# Designing a minibinder against FliT

The target is the flagellar protein FliT from Janthinobacterium.

Target sequence: MNSNDVLSMYENIAGLTNQMVVAARSEDWESLDALEHQCASAASATQVGTVPALSGSSRMRKLELIKQILANDRAICNITEPWMAQLSRAMPAPRAHR

Starting binder sequence: EEEEEEEEEELEEEIIQRMIRILRRALRIARRIKKEQPPSEPVKEYLRRLRALLKAHMTISGILLESPERRDEFKKLFKEFDELIEEIEEEEE

Computed backbone of the complex, before any changes:
Amino acid sequence: MNSNDVLSMYENIAGLTNQMVVAARSEDWESLDALEHQCASAASATQVGTVPALSGSSRMRKLELIKQILANDRAICNITEPWMAQLSRAMPAPRAHR
Amino acid sequence: EEEEEEEEEELEEEIIQRMIRILRRALRIARRIKKEQPPSEPVKEYLRRLRALLKAHMTISGILLESPERRDEFKKLFKEFDELIEEIEEEEE
């Protein structure tokens, strides 16, 4: 991958993760699954080798995009954690003999 | 330049710590559900939705992390969770 390919990939992924946040908030599980697959496909090139080192403004832009993607992951986490809490409440009480 | 590298390391550590916390909690929940067999259909539905959310987190984390060994830790935890879900689905009948 070259530097332009790396930045284009992160821009695409940032957009996909924005949509994933919307899908998760809307409980649109079909869209979430499709977006997850698109995101994984878009990132497949990074699984073959290391990401090229970037410098100057390109490195700063990559960091900006990473922060956007991470903020979207945090937003999805705010859905995941209550989901786990709901699931815990649906279970019987722990056994007292332990 | 040095500040940029330090910031990248801090972001990676945040990702790793959050993912481990979420996956370990999800795994504990799945283990409890399996232990109390058979779970109700609503409980199975919530598990399937949790798996979808975790897949999203796994994909995003894999994109943001460059180190294969750090990704391997998540992959092992998620694989164990996913296997438990499959076992729970098989016990439906």
């Amino acid at each position: 991958m070259n530097s332009n390919d790396v930045l284009s990939m992160y821009e695409n992924i940032a957009g996909l993760t924005n949509q994933m946040v919307v899908a998760a908030r809307s409980e649109d599980w079909e869209s979430l699954d499709a977006l997850e697959h698109q995101c994984a496909s878009a990132a497949s090139a990074t699984q073959v080798g290391t990401v090229p080192a970037l410098s100057g403004s390109s490195r700063m832009r990559k960091l900006e995009l990473i922060k956007q993607i991470l903020a979207n992951d945090r937003a999805i986490c705010n859905i995941t954690e209550p989901w786990m809490a709901q699931l815990s409440r649906a279970m019987p009480a722990p056994r007292a003999h332990r | 330049e040095e500040e940029e590298e330090e910031e990248e390391e801090e972001l990676e550590e945040e990702i790793i710590q959050r993912m481990i916390r979420i996956l370990r909690r999800a795994l504990r929940i799945a283990r409890r559900i399996k232990k109390e067999q058979p779970p109700s259909e609503p409980v199975k539905e919530y598990l399937r939705r949790l798996r979808a959310l975790l897949k999203a987190h796994m994909t995003i984390s894999g994109i943001l992390l460059e180190s294969p060994e750090r990704r391997d830790e998540f992959k092992k935890l998620f694989k164990e969770f996913d296997e438990l879900i499959e076992e729970i689905e098989e016990e439906e009948e």

All structures and binding effects described here come from computation, not from measurement.

## The two binding helices

Trial 1 makes L47→W and I60→V in helix 2 of the starting binder, which serves as the reference. Predicted affinity falls. W47 meets target L87 as leucine did, while V60 still touches target T17 and D73 and adds M20. Nearby, binder H57 loses its hydrogen bond to target T80 and its contact with I76. Changing side-chain size may disturb the seating of this helix, but either mutation could be responsible. Both are discarded.

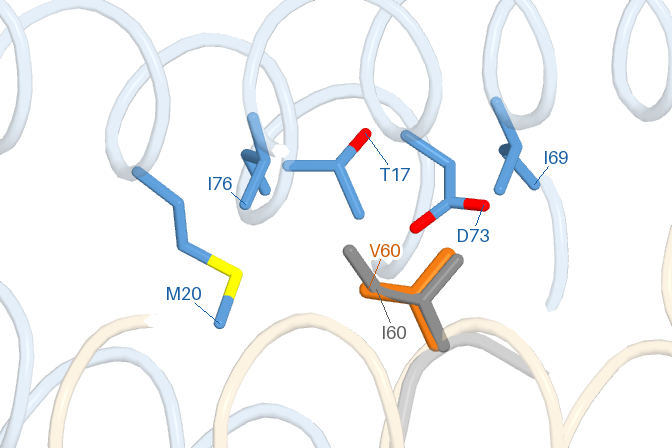
I60→V beside target T17, M20 and D73, with the old side chain in gray, the new one in orange and target residues in blue. These views use one predicted model apiece and draw its polar contacts as dashes; only those that persist from model to model count as bonds in the text.

Trial 2 introduces A26→N and R32→K in helix 1, and the modelled interface deteriorates sharply. N26 presses against target M84, which alanine only grazed. R32 lay against target M91 and hydrogen-bonded to the backbone of P92; lysine does neither. The H57 hydrogen bond to target T80 also disappears. Losing arginine's contacts may matter, as may placing a polar amide against methionine. Neither mutation is kept.

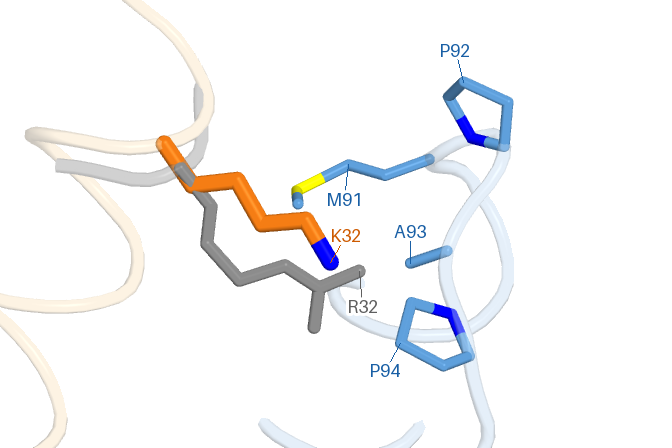
R32→K with target M91, P92, A93 and P94.

Trial 3 pairs E5→I with E8→R, early in helix 1. Predicted affinity is essentially unchanged. Position 5 stays peripheral, brushing target L63 instead of R59. The long R8 side chain keeps glutamate's contact with L63 and extends to I66 and K67, while binder R18 loses its salt bridge to target D73. More contact at this edge brings no net benefit, and the reference stands.

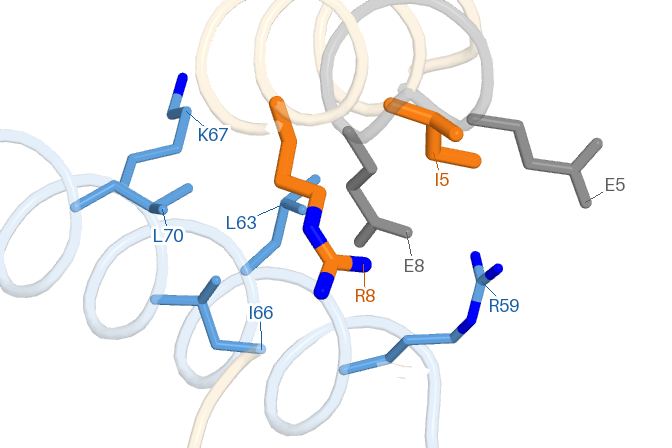
E8→R and E5→I near target R59, L63, I66 and K67, with the old binder laid onto the new pose.

In trial 4, E5→D and K55→V have a neutral predicted effect. D5 forms a salt bridge with target R59, which glutamate scarcely reached, and V55 rests against target E36 as lysine did. That target glutamate trades a hydrogen bond from binder T59 for one from the backbone of binder A56. Gains and losses may cancel, and the pair is not retained.

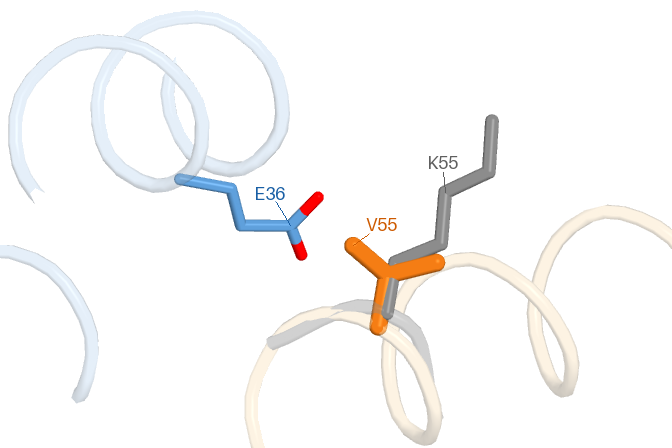
K55→V next to target E36.

Trial 5 places L50→K and I60→R in helix 2. The predicted effect is strongly negative. K50 remains against target M84, putting a charge where a hydrocarbon side chain sat. R60 forms a salt bridge with target D73 and touches M20, but gives up T17. Further away, binder R32 loses its hold on target M91 and P92. Confining a charged group between helices costs hydration, which a salt bridge may not repay. Both mutations are dropped.

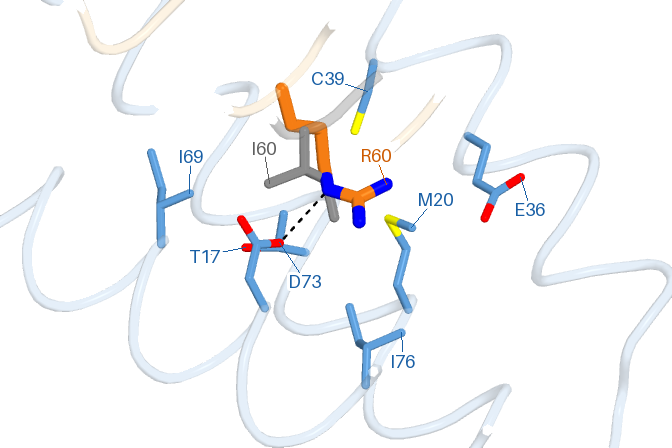
I60→R among target residues including T17, M20 and D73.

## Side-chain size along helix 2

Trial 6 tries A52→V and L64→F, and the modelled interface holds about level. V52 contacts target L32 and D33, whereas alanine only skimmed W29 and L32. F64 covers the same nonpolar patch as leucine: target I66, I69 and L70. The patch seems to accept an aromatic ring without rewarding it, so the reference stays.

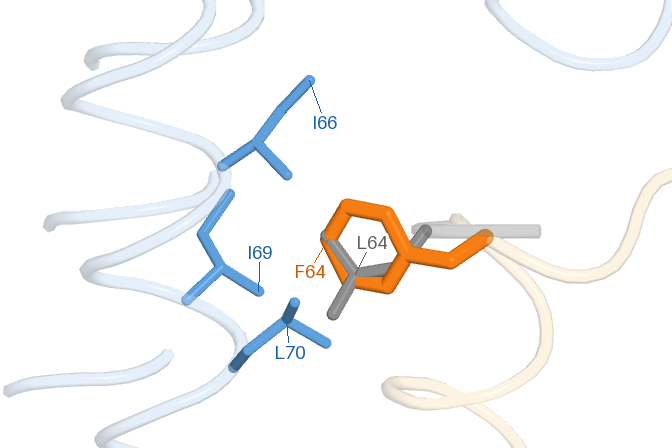
L64→F against target I66, I69 and L70.

Trial 7 combines L47→E with A52→G, which is expected to reduce affinity. Glutamate largely withdraws from target L87, and glycine gives up alanine's faint contact with W29 and L32. A carboxylate is a poor partner for leucine, and glycine tends to destabilize helices, so either could contribute. Both replacements tried for L47 occur in unfavorable pairs, suggesting that leucine suits the site. The pair is discarded.

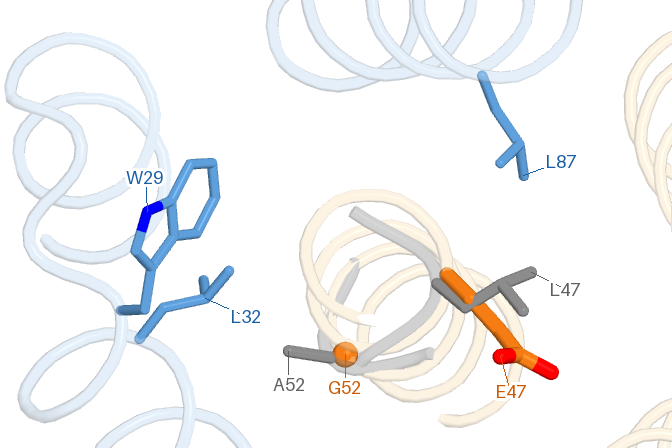
L47→E and A52→G with target W29, L32 and L87.

With E8→D in helix 1 and I63→M in helix 2, trial 8 gives lower predicted affinity. The shorter D8 no longer reaches target L63. M63 keeps isoleucine's contacts with target I13 and A43 and adds C39. Binder E7 loses its salt bridge to target K67, and binder H57 lets go of I76 and its hydrogen bond to T80. These indirect losses may outweigh methionine's extra reach. Neither mutation carries forward.

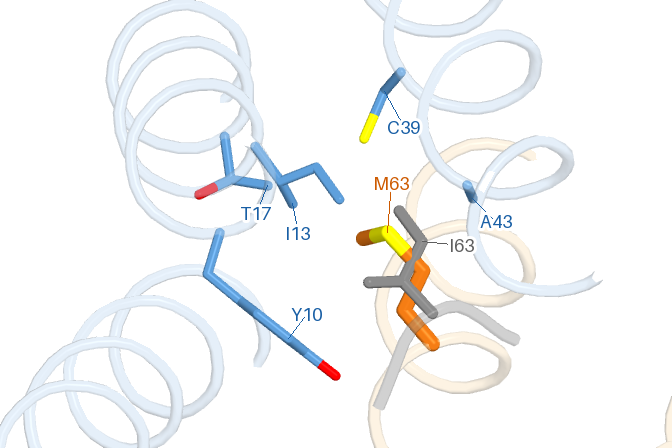
I63→M near target I13, C39 and A43.

## Charged positions along the interface

Trial 9 makes E7→V and R21→K in helix 1, with little change in predicted affinity. The salt bridges to target K67 and E81, respectively, both vanish, and neither new residue stays in contact. Such bridges compete with water and may be worth little. The H57 hydrogen bond to target T80 is lost too, so its loss alone need not signal a poorer design. The reference is unchanged.

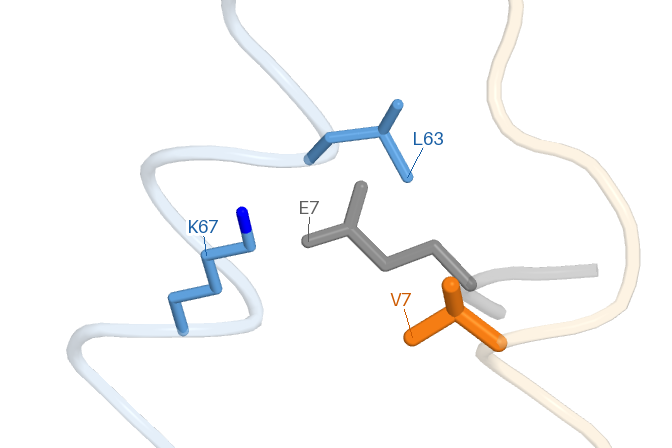
E7→V near target L63 and K67.

Trial 10 tests E14→L in helix 1 and A56→D in helix 2. The predicted effect is negligible. Leucine abandons the salt bridge to target R74 and finds no other partner. D56 sits against target M20, L32 and E36, all barely within alanine's reach. An acid seems ill suited to those neighbors, and the contacts do not explain why it is tolerated. Neither mutation is adopted.

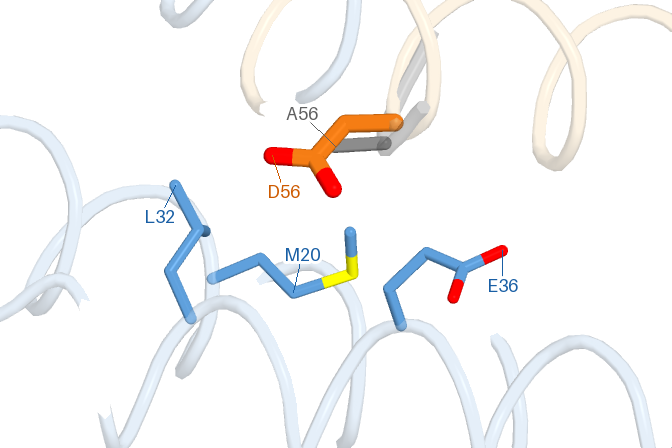
A56→D with target M20, L32 and E36.

## Around the target's C-terminal tail

Trial 11 changes two binder loop residues, E1→Y and E36→R. Predicted affinity rises. E1 only brushed target R59, and tyrosine makes no lasting contact. At binder position 36, glutamate hovered near target P92 and A93, whereas arginine lies against P92, although binder R32 loses its hydrogen bond there. Arginine's long chain can rest along a proline ring, and its charge may suit backbone carbonyls better. That makes it the more visible explanation, though the mutations are not tested separately. Both enter the new reference.

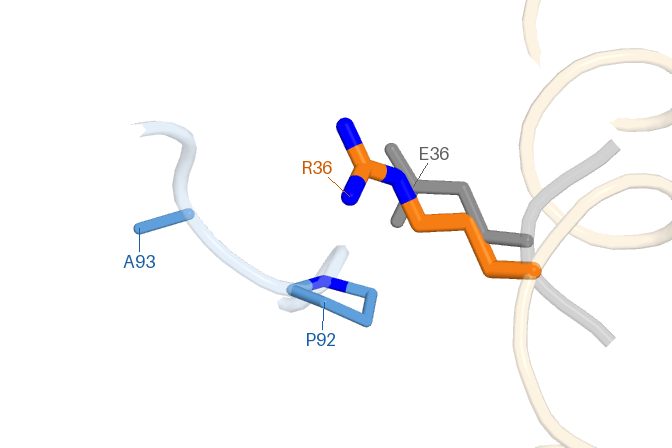
Binder E36→R beside target P92 and A93.

Trial 12 adds I33→Y at the end of helix 1 and R49→N in helix 2. The modelled interface improves. In the reference, I33 touches only target M91; tyrosine spans L87, M91 and P92 and hydrogen-bonds to the backbone of L87. Binder R36 now reaches M91 too. N49 keeps arginine's contacts with target W29 and W83. A ring with a hydroxyl plausibly suits a site offering both nonpolar side chains and accessible backbone, but N49 may also contribute. This design becomes the reference.

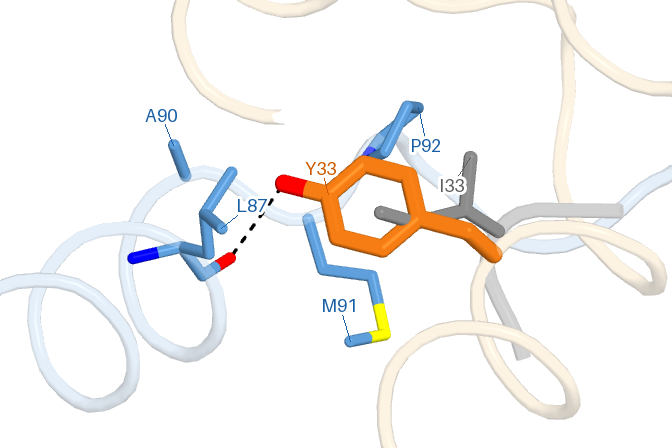
I33→Y with target L87, A90, M91 and P92.

## Helix 1 and the adjoining loop

Trial 13 applies E14→S and R25→L to helix 1, and predicted affinity is lower. Serine loses glutamate's contact with target L70 and its salt bridge to R74. L25 touches target M84 as arginine did. Target D73 loses its salt bridge with binder R18 and its packing against binder H57. Since the R74 bridge was removed without net cost in trial 10, the explanation may lie around D73, or in serine's weaker helix preference. Both mutations are set aside.

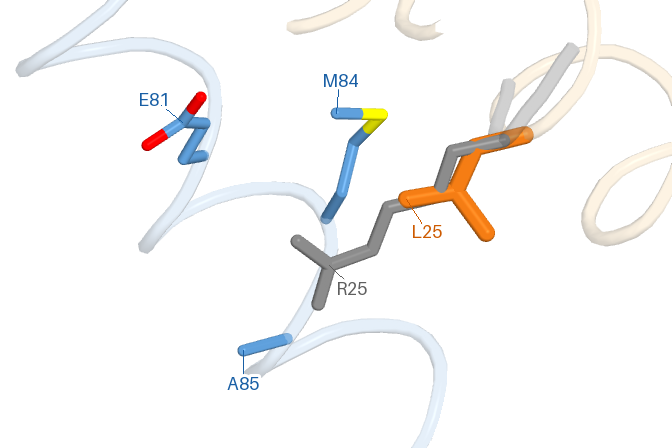
R25→L near target E81, M84 and A85.

In trial 14, R36→K in the loop and L64→T in helix 2 leave predicted affinity about where it was. In the reference, R36 runs along target M91, P92 and P94, hydrogen-bonds to the P92 backbone, and uses its own backbone to bond with R95. Lysine merely grazes P94. T64 keeps target I66 and L70 but loses I69. The contacts do not explain why these losses cost so little, which cautions against crediting arginine's particular bonds for trial 11. The reference is kept.

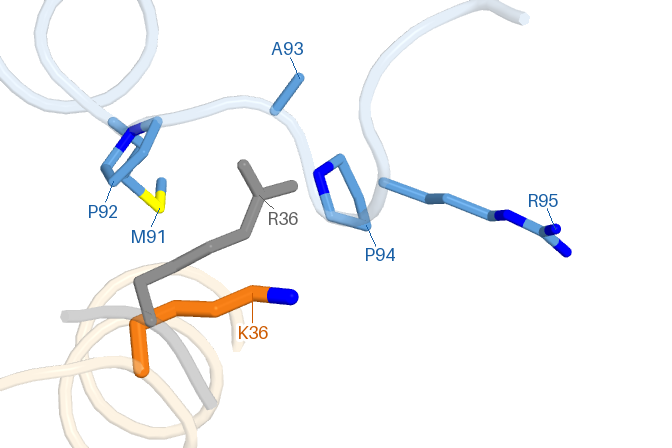
R36→K along target M91, P92, A93, P94 and R95.

Trial 15 brings L11→W and R18→H into helix 1. The predicted effect is negative. Tryptophan keeps target K67 but exchanges L70 for I66. R18 lay across target D73, R74 and C77 with a salt bridge to D73; histidine retains only C77. The salt bridges to target K67 and E81 also go. Removing the like-charge repulsion between R18 and target R74 apparently does not compensate, and the bulky tryptophan may fit poorly. Neither mutation is retained.

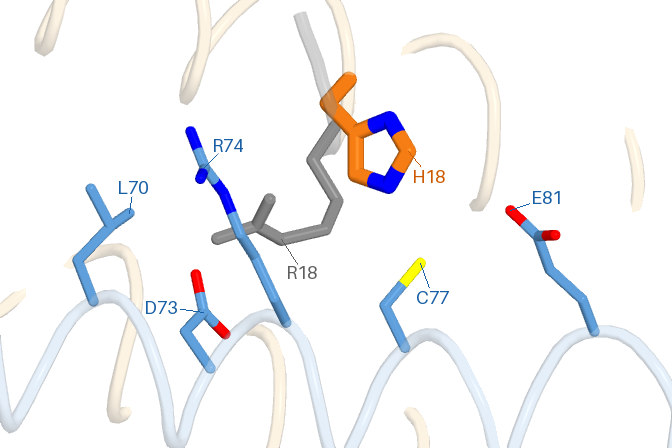
R18→H with target L70, D73, R74, C77 and E81.

Trial 16 makes R32→I and K34→S near the end of helix 1, and the modelled interface neither improves nor deteriorates. Isoleucine preserves the contact with target M91, and serine loses only a marginal approach to R95. By now R32 has no hydrogen bond to target P92 to lose. Unlike lysine in trial 2, isoleucine stays on M91, suggesting that this contact matters more than charge here. The reference stays.

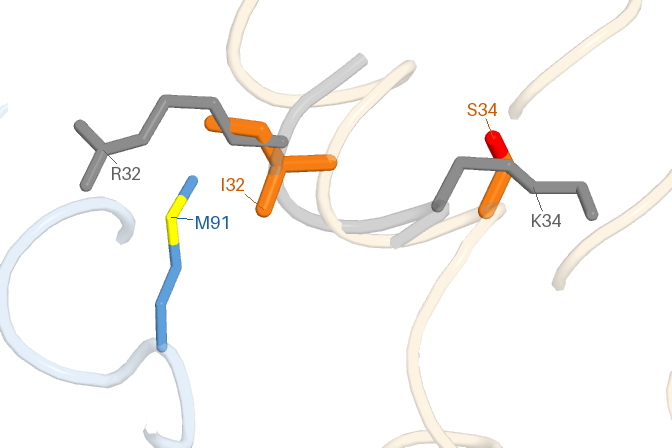
R32→I and K34→S near target M91.

## What FliT asks of a binder

The best design is the one from trial 12, carrying E1→Y, I33→Y, E36→R and R49→N. Its predicted affinity is much higher than that of the starting binder, and its interface is modelled with confidence.

Final binder sequence: YEEEEEEEEELEEEIIQRMIRILRRALRIARRYKKRQPPSEPVKEYLRNLRALLKAHMTISGILLESPERRDEFKKLFKEFDELIEEIEEEEE

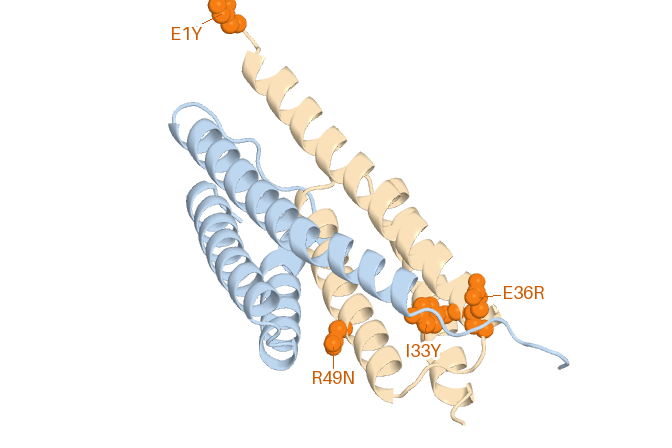
The final complex, with the target in pale blue, the binder in pale orange and side chains that differ from the start as orange spheres.

The predictions favor a largely nonpolar face on helix 2. Binder L47 and L50 meet target L87, Y46 and L53 meet W83, I60 meets T17, and I63 meets I13 and A43. Within this face, binder H57 hydrogen-bonds to target D73 and T80, and T59 to target E36. On helix 1, they favor keeping L11 against target L70 and a long, positive R18 reaching D73.

Near the target's tail, the predictions favor Y33, with its ring against L87, M91 and P92, and a basic residue at binder position 36. Position 32 seems to need a side chain that stays on M91. Because mutations came in pairs, these individual preferences remain inferences.

The changes to avoid, by the same predictions, are charges at binder positions 47, 50 and 60, and probably tryptophan at 11 or 47. Positions 5, 7, 21, 55 and 64 appear more forgiving, and extra contacts or salt bridges alone do not reliably raise predicted affinity.